# Reading a nanobody interface on a response regulator domain

The target, a response regulatory domain-containing protein from Donghicola: MRVALIEDDDLHAEVVGRWMARESRVVFKRFHSATEFLDSLTSNDSDLPDVVFVDYHLGESTGAEFVTKIRGMTDARSDIGIVLFSGVDIVEFSEILEGLDVDGFLLKDDLSRERLTMVAGLAVQSSHRRQELSELKGR

The binder, a nanobody, as the first template: QVQLQESGGGLVQPGGSLRLSCAASGSISSVLNYGWYRQAPGKQRELVAAILNTGDTDYADSVKGRFTISRDNAKNTVYLQMNSLKPEDTAVYYCTALIRGASRSYWGQGTQVTVSS

In silico complex, binder last:
Amino acid sequence: MRVALIEDDDLHAEVVGRWMARESRVVFKRFHSATEFLDSLTSNDSDLPDVVFVDYHLGESTGAEFVTKIRGMTDARSDIGIVLFSGVDIVEFSEILEGLDVDGFLLKDDLSRERLTMVAGLAVQSSHRRQELSELKGR
Amino acid sequence: QVQLQESGGGLVQPGGSLRLSCAASGSISSVLNYGWYRQAPGKQRELVAAILNTGDTDYADSVKGRFTISRDNAKNTVYLQMNSLKPEDTAVYYCTALIRGASRSYWGQGTQVTVSS
């Protein structure tokens, strides 16, 4: 399983990275910004992540803008699993999630090793169903 | 604005113990995560321990079983209990805190820990 993280905060990224490195068959890569991640994507790259965890707070941009950009793509990149991370309160987070096409979400308040692993697995399953649907429609 | 103040550093013999404290003050709604980093002269900064809002912890392999991170949310304070200290633990120790709604953690000024005979 290829896992990407878009996270500007070093503390959060290093904890997630060390937890992911302990998981069998996980390949993990951290990106500091959405731009750095998008620059790494190519149309013929077999190294597309299975799931990307994206922080909502990305400095000048948001994780919501990232989701919209990925889902607007016309190739396999649009079907990548997306998990939205946020450090905002639950009321604000529920408003952020309305209308976003994500495969999972996790409040930083609720982050644990077990929840991280569970949300990643569910997001990959959701992404696989999205890919199957896209193939059936000839998209 | 948020300020972090470390305390409890000093000189200790090999095999000894120290307890570091770090108090966060200022405009704090809540602290999501705390961490302790260390940096020895000529080396890269290393995450030693982290404690999340859920109570989950993470430790560098070099300190597992010797160091314990804990937090007191009522005091906005994080602790690092360091037991069985080795000369290799000599470094400046930095407290970090990720505050709710912030994109980056705040950092303390550091406290020196020296493990020597």

Response regulator receiver domains typically pass on signals through phosphorylation of an aspartate. The target site has an acidic, partly greasy stretch (Asp8 to Glu14), a helix face with Val15, Arg18, Trp19 and Arg22, and loops around His57, Gly87 and Lys108 to Ser112. On the binder, CDR2 lies near Trp19, the arginines and the 109–112 loop, while CDR3 lies near Asp8, Asp9 and Asp109. Numbering runs sequentially along each chain. Structures and outcomes alike come from a prediction model, not from measurement, and real binding may differ.

1. What happens when the variant combines T54D in CDR2 with R104V in CDR3? In the template, Thr54 packs on the target's Asp110 and Leu111 and its side chain hydrogen-bonds to the backbone of Leu111. Arg104 forms a salt bridge with the target's Asp8. Prediction: the pair is damaging, and the template stays. Asp54 keeps only faint contact with the loop, and Val104 still touches Asp8 but cannot pair with its charge. Losing that charge pairing probably hurts, though the changes are not separated.

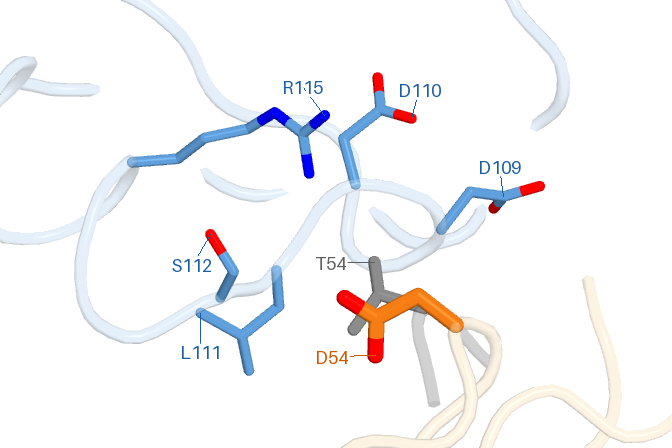
T54D in close-up, old side chain gray, new one orange, and target residues Asp109, Asp110, Leu111, Ser112 and Arg115 blue. The close-ups each come from a single predicted structure, whose polar contacts are dashed; the discussion ignores those that don't recur across predictions.

2. Can smaller side chains serve at two CDR positions, with L32V in CDR1 and N53G in CDR2? Leu32 packs on the target's Gly87, Lys108 and Asp109, and Asn53 hydrogen-bonds to Asp109. Prediction: the variant comes out ahead and becomes the template. Val32 keeps its packing on Lys108 and Asp109, while Gly53 has no steady contact. Nearby, the binder's Asn33 gains hydrogen bonds to His12 and the backbone of Lys108, and Tyr37 gains one to the backbone of Asp10. These new polar contacts may outweigh what is lost; which change brings them is unclear.

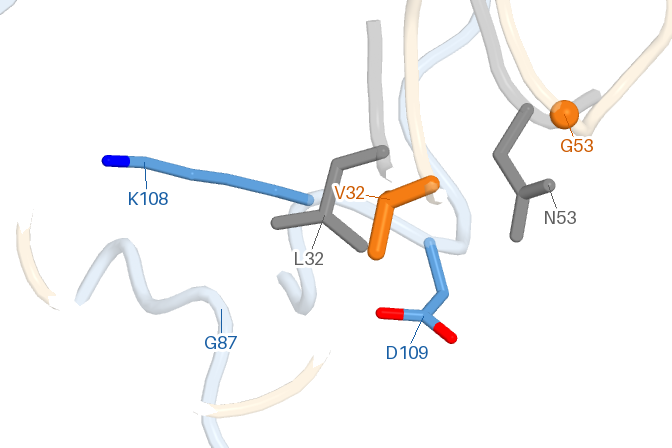
L32V and N53G beside target residues Gly87, Lys108 and Asp109.

3. Does added negative charge help, with Y59D at the end of CDR2 and G101D in CDR3? Tyr59's side chain only grazes the target's Arg18 and Arg22, and Gly101 shares a backbone-to-backbone hydrogen bond with Gly87. Prediction: this variant binds far worse, so the template is kept. Asp59 gains no firm contact with the arginines. Asp101 loses the bond to Gly87 and sits near the target's Glu92, where like charges may repel. Asn33 also loses its hydrogen bonds.

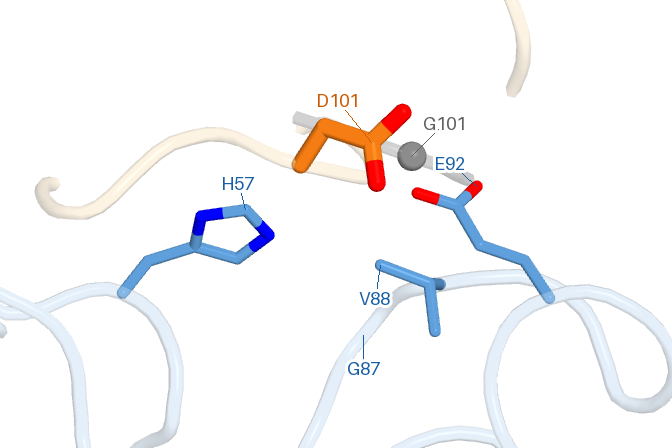
G101D beside target residues His57, Gly87, Val88 and Glu92.

4. What if a CDR2 contact grows and a CDR3 contact gains charge, through L52F and S105D? Leu52 packs on the target's Trp19 and Leu111. Ser105 hydrogen-bonds to Asp9 through both its backbone and its side chain. Prediction: binding is strongly diminished, and the template does not change. Phe52 actually touches more, adding Leu11 and Val15, but Asp105 loses its hydrogen bonds and places negative charge against Asp9. That repulsion is a plausible cause, though Phe52 cannot be cleared.

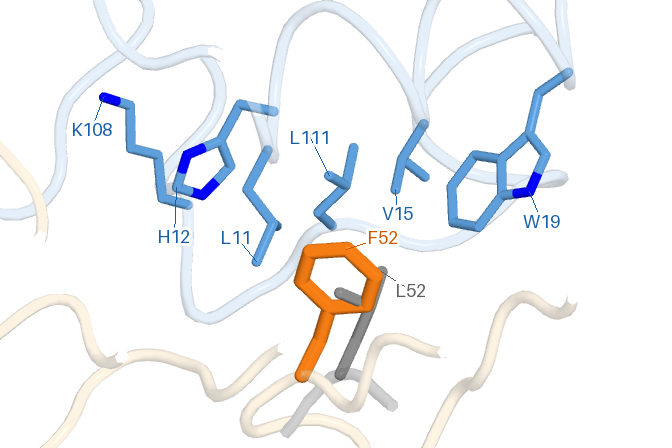
L52F beside target residues Leu11, His12, Val15, Trp19, Lys108 and Leu111.

5. Would larger polar groups in CDR3 find new partners, as T96Y and S103N? Thr96 packs on the target's Leu11, and Ser103 packs on His57. Prediction: the variant comes out behind, leaving the template in place. Yet Tyr96 gains a hydrogen bond to Asp9 and packs on it, while Asn103 still packs on His57. Elsewhere, Asn33 and Tyr37 lose hydrogen bonds to the target's backbone. Perhaps the bulkier side chains disturb their surroundings, but the contacts do not settle it.

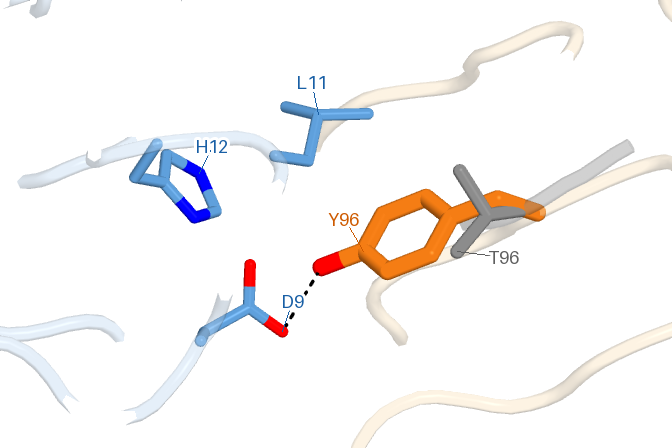
T96Y beside target residues Asp9, Leu11 and His12.

6. Can aromatic rings replace a small acid and a glycine, with D56Y in CDR2 and G101H in CDR3? Asp56 packs on the target's Trp19 and Ser112 and its side chain hydrogen-bonds to the backbone of Arg113. Gly101 holds its backbone bond to Gly87. Prediction: the pair is severely damaging; the template stands. Tyr56 still packs on Trp19 and Ser112 but loses the bond to Arg113. His101 gains contacts with His57, Val88 and Glu92, yet the bond to Gly87 goes. Thr54 also loses its hold on Leu111. New contacts apparently do not repay the lost polar ones.

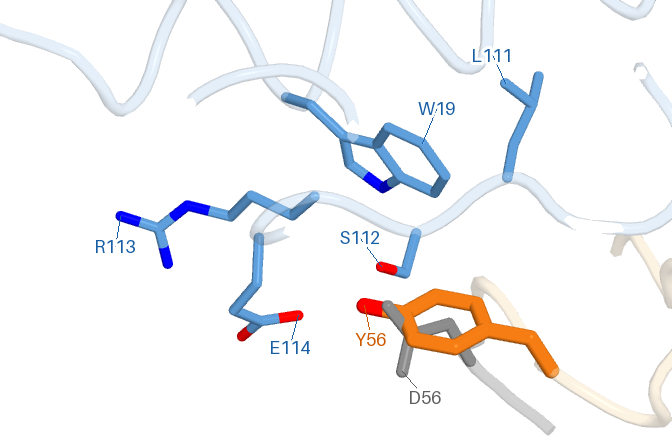
D56Y beside target residues Trp19, Leu111, Ser112, Arg113 and Glu114.

7. Is an amide as good as a hydroxyl at position 54, when T54N is joined by Y59R? Thr54 now packs on the target's Asp110, Leu111 and Ser112 and bonds to the backbone of Leu111, while Tyr59's side chain hardly meets Arg18 and Arg22. Prediction: the variant binds worse, and the template remains. Asn54 makes only weak contact and loses the hydrogen bond; Asp56 loses its contacts too. Arg59 adds positive charge near two arginines, which may not help either.

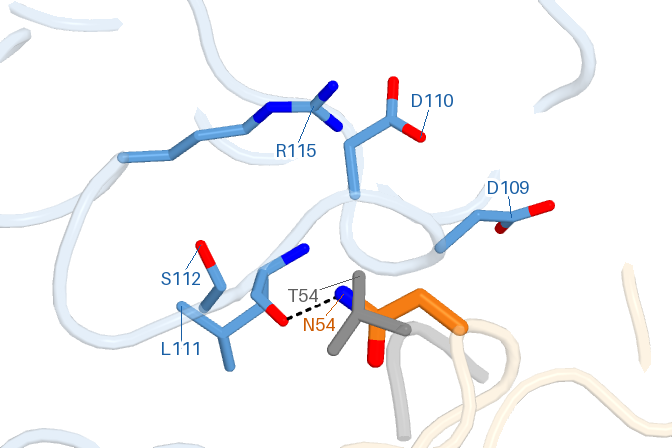
T54N beside target residues Asp109, Asp110, Leu111, Ser112 and Arg115.

8. How much rests on the CDR3 tip, tested with R100G and G101S? Arg100 forms a salt bridge with the target's Asp109, and Gly101 has its backbone bond to Gly87. Prediction: this is expected to weaken binding greatly, so the template is unchanged. Gly100 has no charge to offer Asp109, and Ser101 makes no steady contact. Hydrogen bonds from Asn33 and Tyr37 disappear as well. Loss of the salt bridge is a likely contributor, but the two changes arrive together.

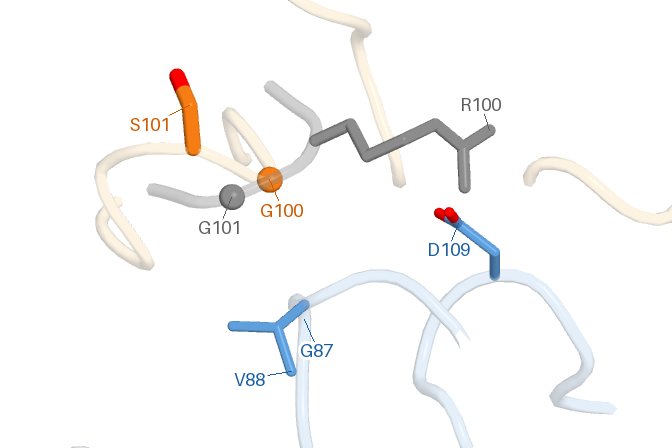
R100G and G101S beside target residues Gly87, Val88 and Asp109.

9. Might greasy side chains do better in CDR3, as T96I and G101L? Thr96 packs on the target's Leu11, and Gly101 bonds to Gly87 through its backbone. Prediction: the change is unfavorable, and the template carries on. Ile96 keeps its packing on Leu11. Leu101 loses the bond to Gly87 and rests on Asp89, and a greasy group beside a charged one is a poor match, which may explain part of the result.

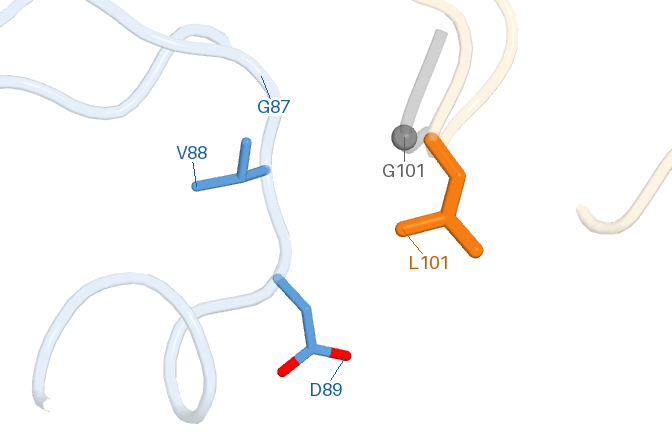
G101L beside target residues Gly87, Val88 and Asp89.

10. Does reshaping the greasy contacts pay, with Y34W in CDR1 and L52I in CDR2? Tyr34 just brushes the target's Leu11, and Leu52 packs on Trp19 and Leu111. Prediction: binding is diminished, and the template holds. Trp34 gains nothing firm. Ile52 keeps its partners and adds Val15, but Thr54 loses packing on Leu111 and Ser112, and Leu98 loses Lys108. The contacts offer no clear reason.

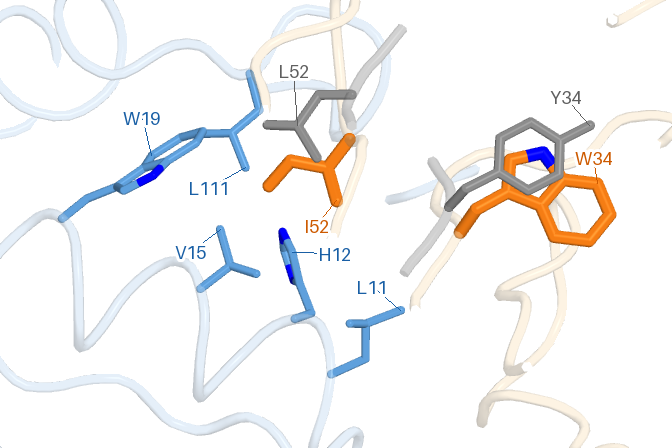
Y34W and L52I beside target residues Leu11, His12, Val15, Trp19 and Leu111.

11. What follows from L52P together with D58Y, both in CDR2? Leu52 packs on the target's Trp19 and Leu111. Asp58 forms salt bridges with Arg18 and Arg22, and also hydrogen-bonds to Trp19. Prediction: the variant falls far behind the template, which is retained. Pro52 swaps its greasy partners for Asp109. Tyr58 packs on Val15, Arg18 and Trp19 but has no negative charge for the arginines, a probable part of the loss.

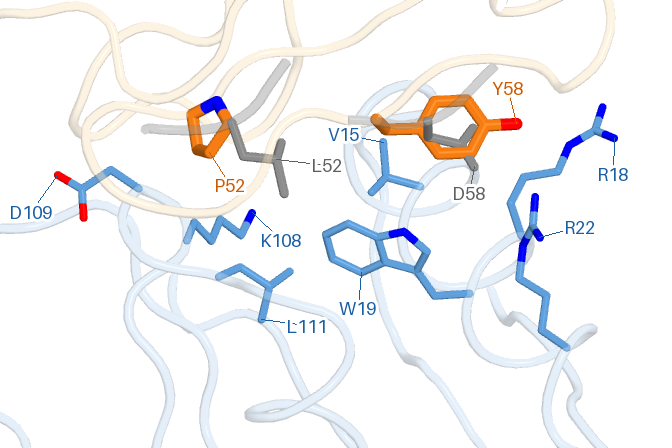
L52P and D58Y beside target residues Val15, Arg18, Trp19, Arg22, Lys108, Asp109 and Leu111.

12. Could a greasy residue fill Asp58's place, as D58L, alongside L98I in CDR3? Asp58 has the salt bridges just described, and Leu98 packs on the target's His12 and Lys108. Prediction: strongly damaging, with the template kept. Leu58 packs on Arg18 and Trp19 without pairing with either arginine, and Ile98 loses Lys108. The missing charge again offers a reasonable explanation, though Ile98 may share the blame.

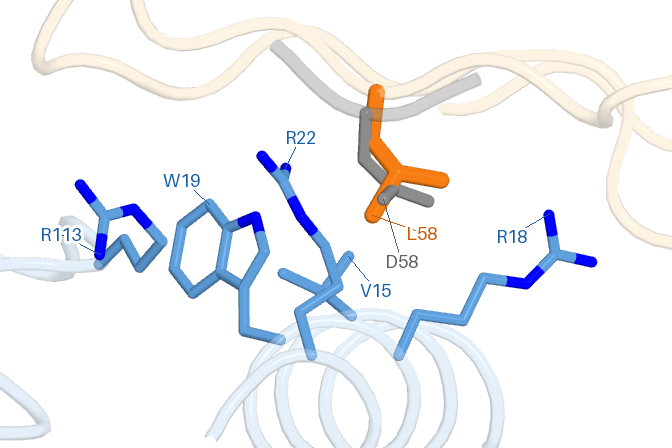
D58L beside target residues Val15, Arg18, Trp19, Arg22 and Arg113.

13. What if two hydroxyls are removed, through T54L and S105P? Thr54 packs on the 110–112 loop and bonds to the backbone of the target's Leu111; Ser105 bonds to Asp9. Prediction: this variant is much worse, and the template persists. Leu54 packs on Asp110 and Arg115, and Pro105 packs on Asp9, but neither keeps its hydrogen bonds. Greasy groups probably cannot replace polar ones here.

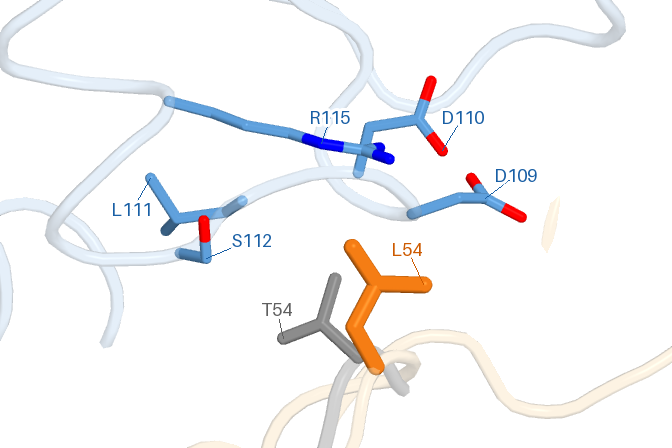
T54L beside target residues Asp109, Asp110, Leu111, Ser112 and Arg115.

14. And if hydroxyls are kept, with T54S and S103T? Thr54 has the contacts just named, and Ser103 packs on the target's His57. Prediction: the pair is tolerated, with binding about the same, so the template is not replaced. Ser54 loses packing but retains the hydrogen bond to Leu111's backbone, and Thr103 still packs on His57. Keeping similar size and polarity may be why. Gly101 loses its bond to Gly87, yet the outcome barely moves.

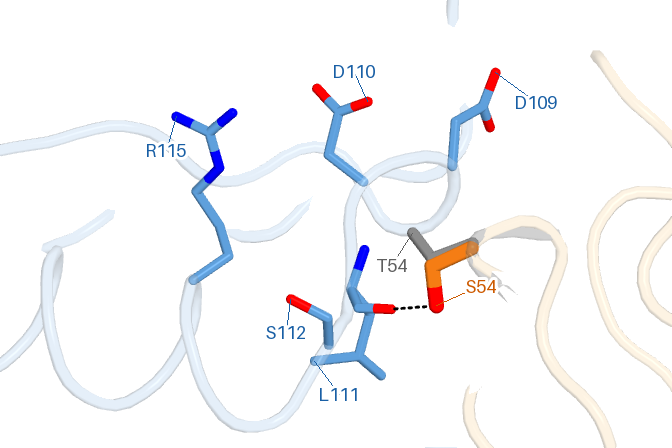
T54S beside target residues Asp109, Asp110, Leu111, Ser112 and Arg115.

15. What do G53N in CDR2 and L98F in CDR3 do together? Gly53 has no steady contact, and Leu98 packs on the target's His12 and Lys108. Prediction: the variant binds better and becomes the template. Asn53 packs on Asp109 and its side chain bonds to that residue's backbone. Phe98 keeps His12 and Lys108 and adds Gly87. Its larger aromatic surface may help, but Asn53 could equally contribute.

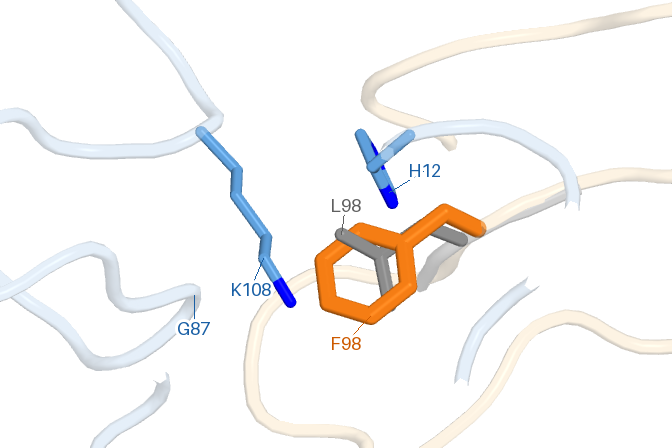
L98F beside target residues His12, Gly87 and Lys108.

This last variant is the overall best, predicted to bind far better than the starting design. Since Asn53 has returned, it differs from the start only by L32V and L98F. The modelled interface is confident: QVQLQESGGGLVQPGGSLRLSCAASGSISSVVNYGWYRQAPGKQRELVAAILNTGDTDYADSVKGRFTISRDNAKNTVYLQMNSLKPEDTAVYYCTAFIRGASRSYWGQGTQVTVSS

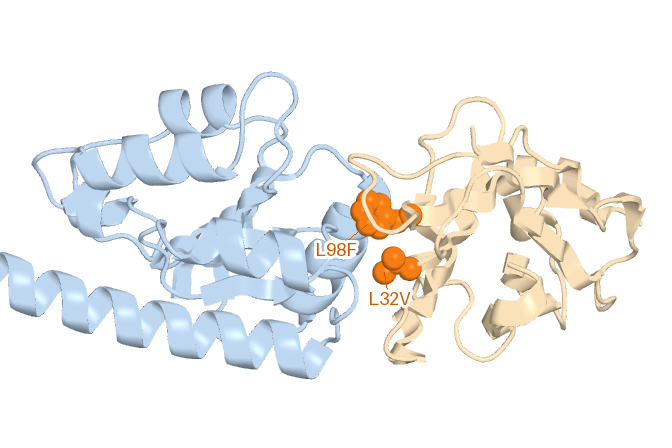
The whole final complex, target pale blue and binder pale orange, with side chains that differ from the start as orange spheres.

What does this target want from a binder? The predictions favor an acid at 58 facing Arg18 and Arg22; both uncharged replacements fare far worse, though each comes with a partner change. At 54 they favor a small hydroxyl residue, Thr or Ser, over Asp, Asn or Leu. Leu52 suits the greasy patch by Trp19 and Leu111 better than the Phe, Ile or Pro variants, again with partners involved. Asp56, Arg100 and Ser105 appear worth keeping for their polar contacts with Arg113, Asp109 and Asp9.

At 98, a broad aromatic looks promising against His12 and Lys108. Gly101 is best left alone, since Asp, His, Ser and Leu all appear in losing pairs, although its bond to Gly87 is not clearly essential. Position 53 stays open: Gly and Asn each appear in a winning pair. Above all, the predictions advise against placing negative charge near Asp9 or Glu92, and against trading a polar contact for mere bulk.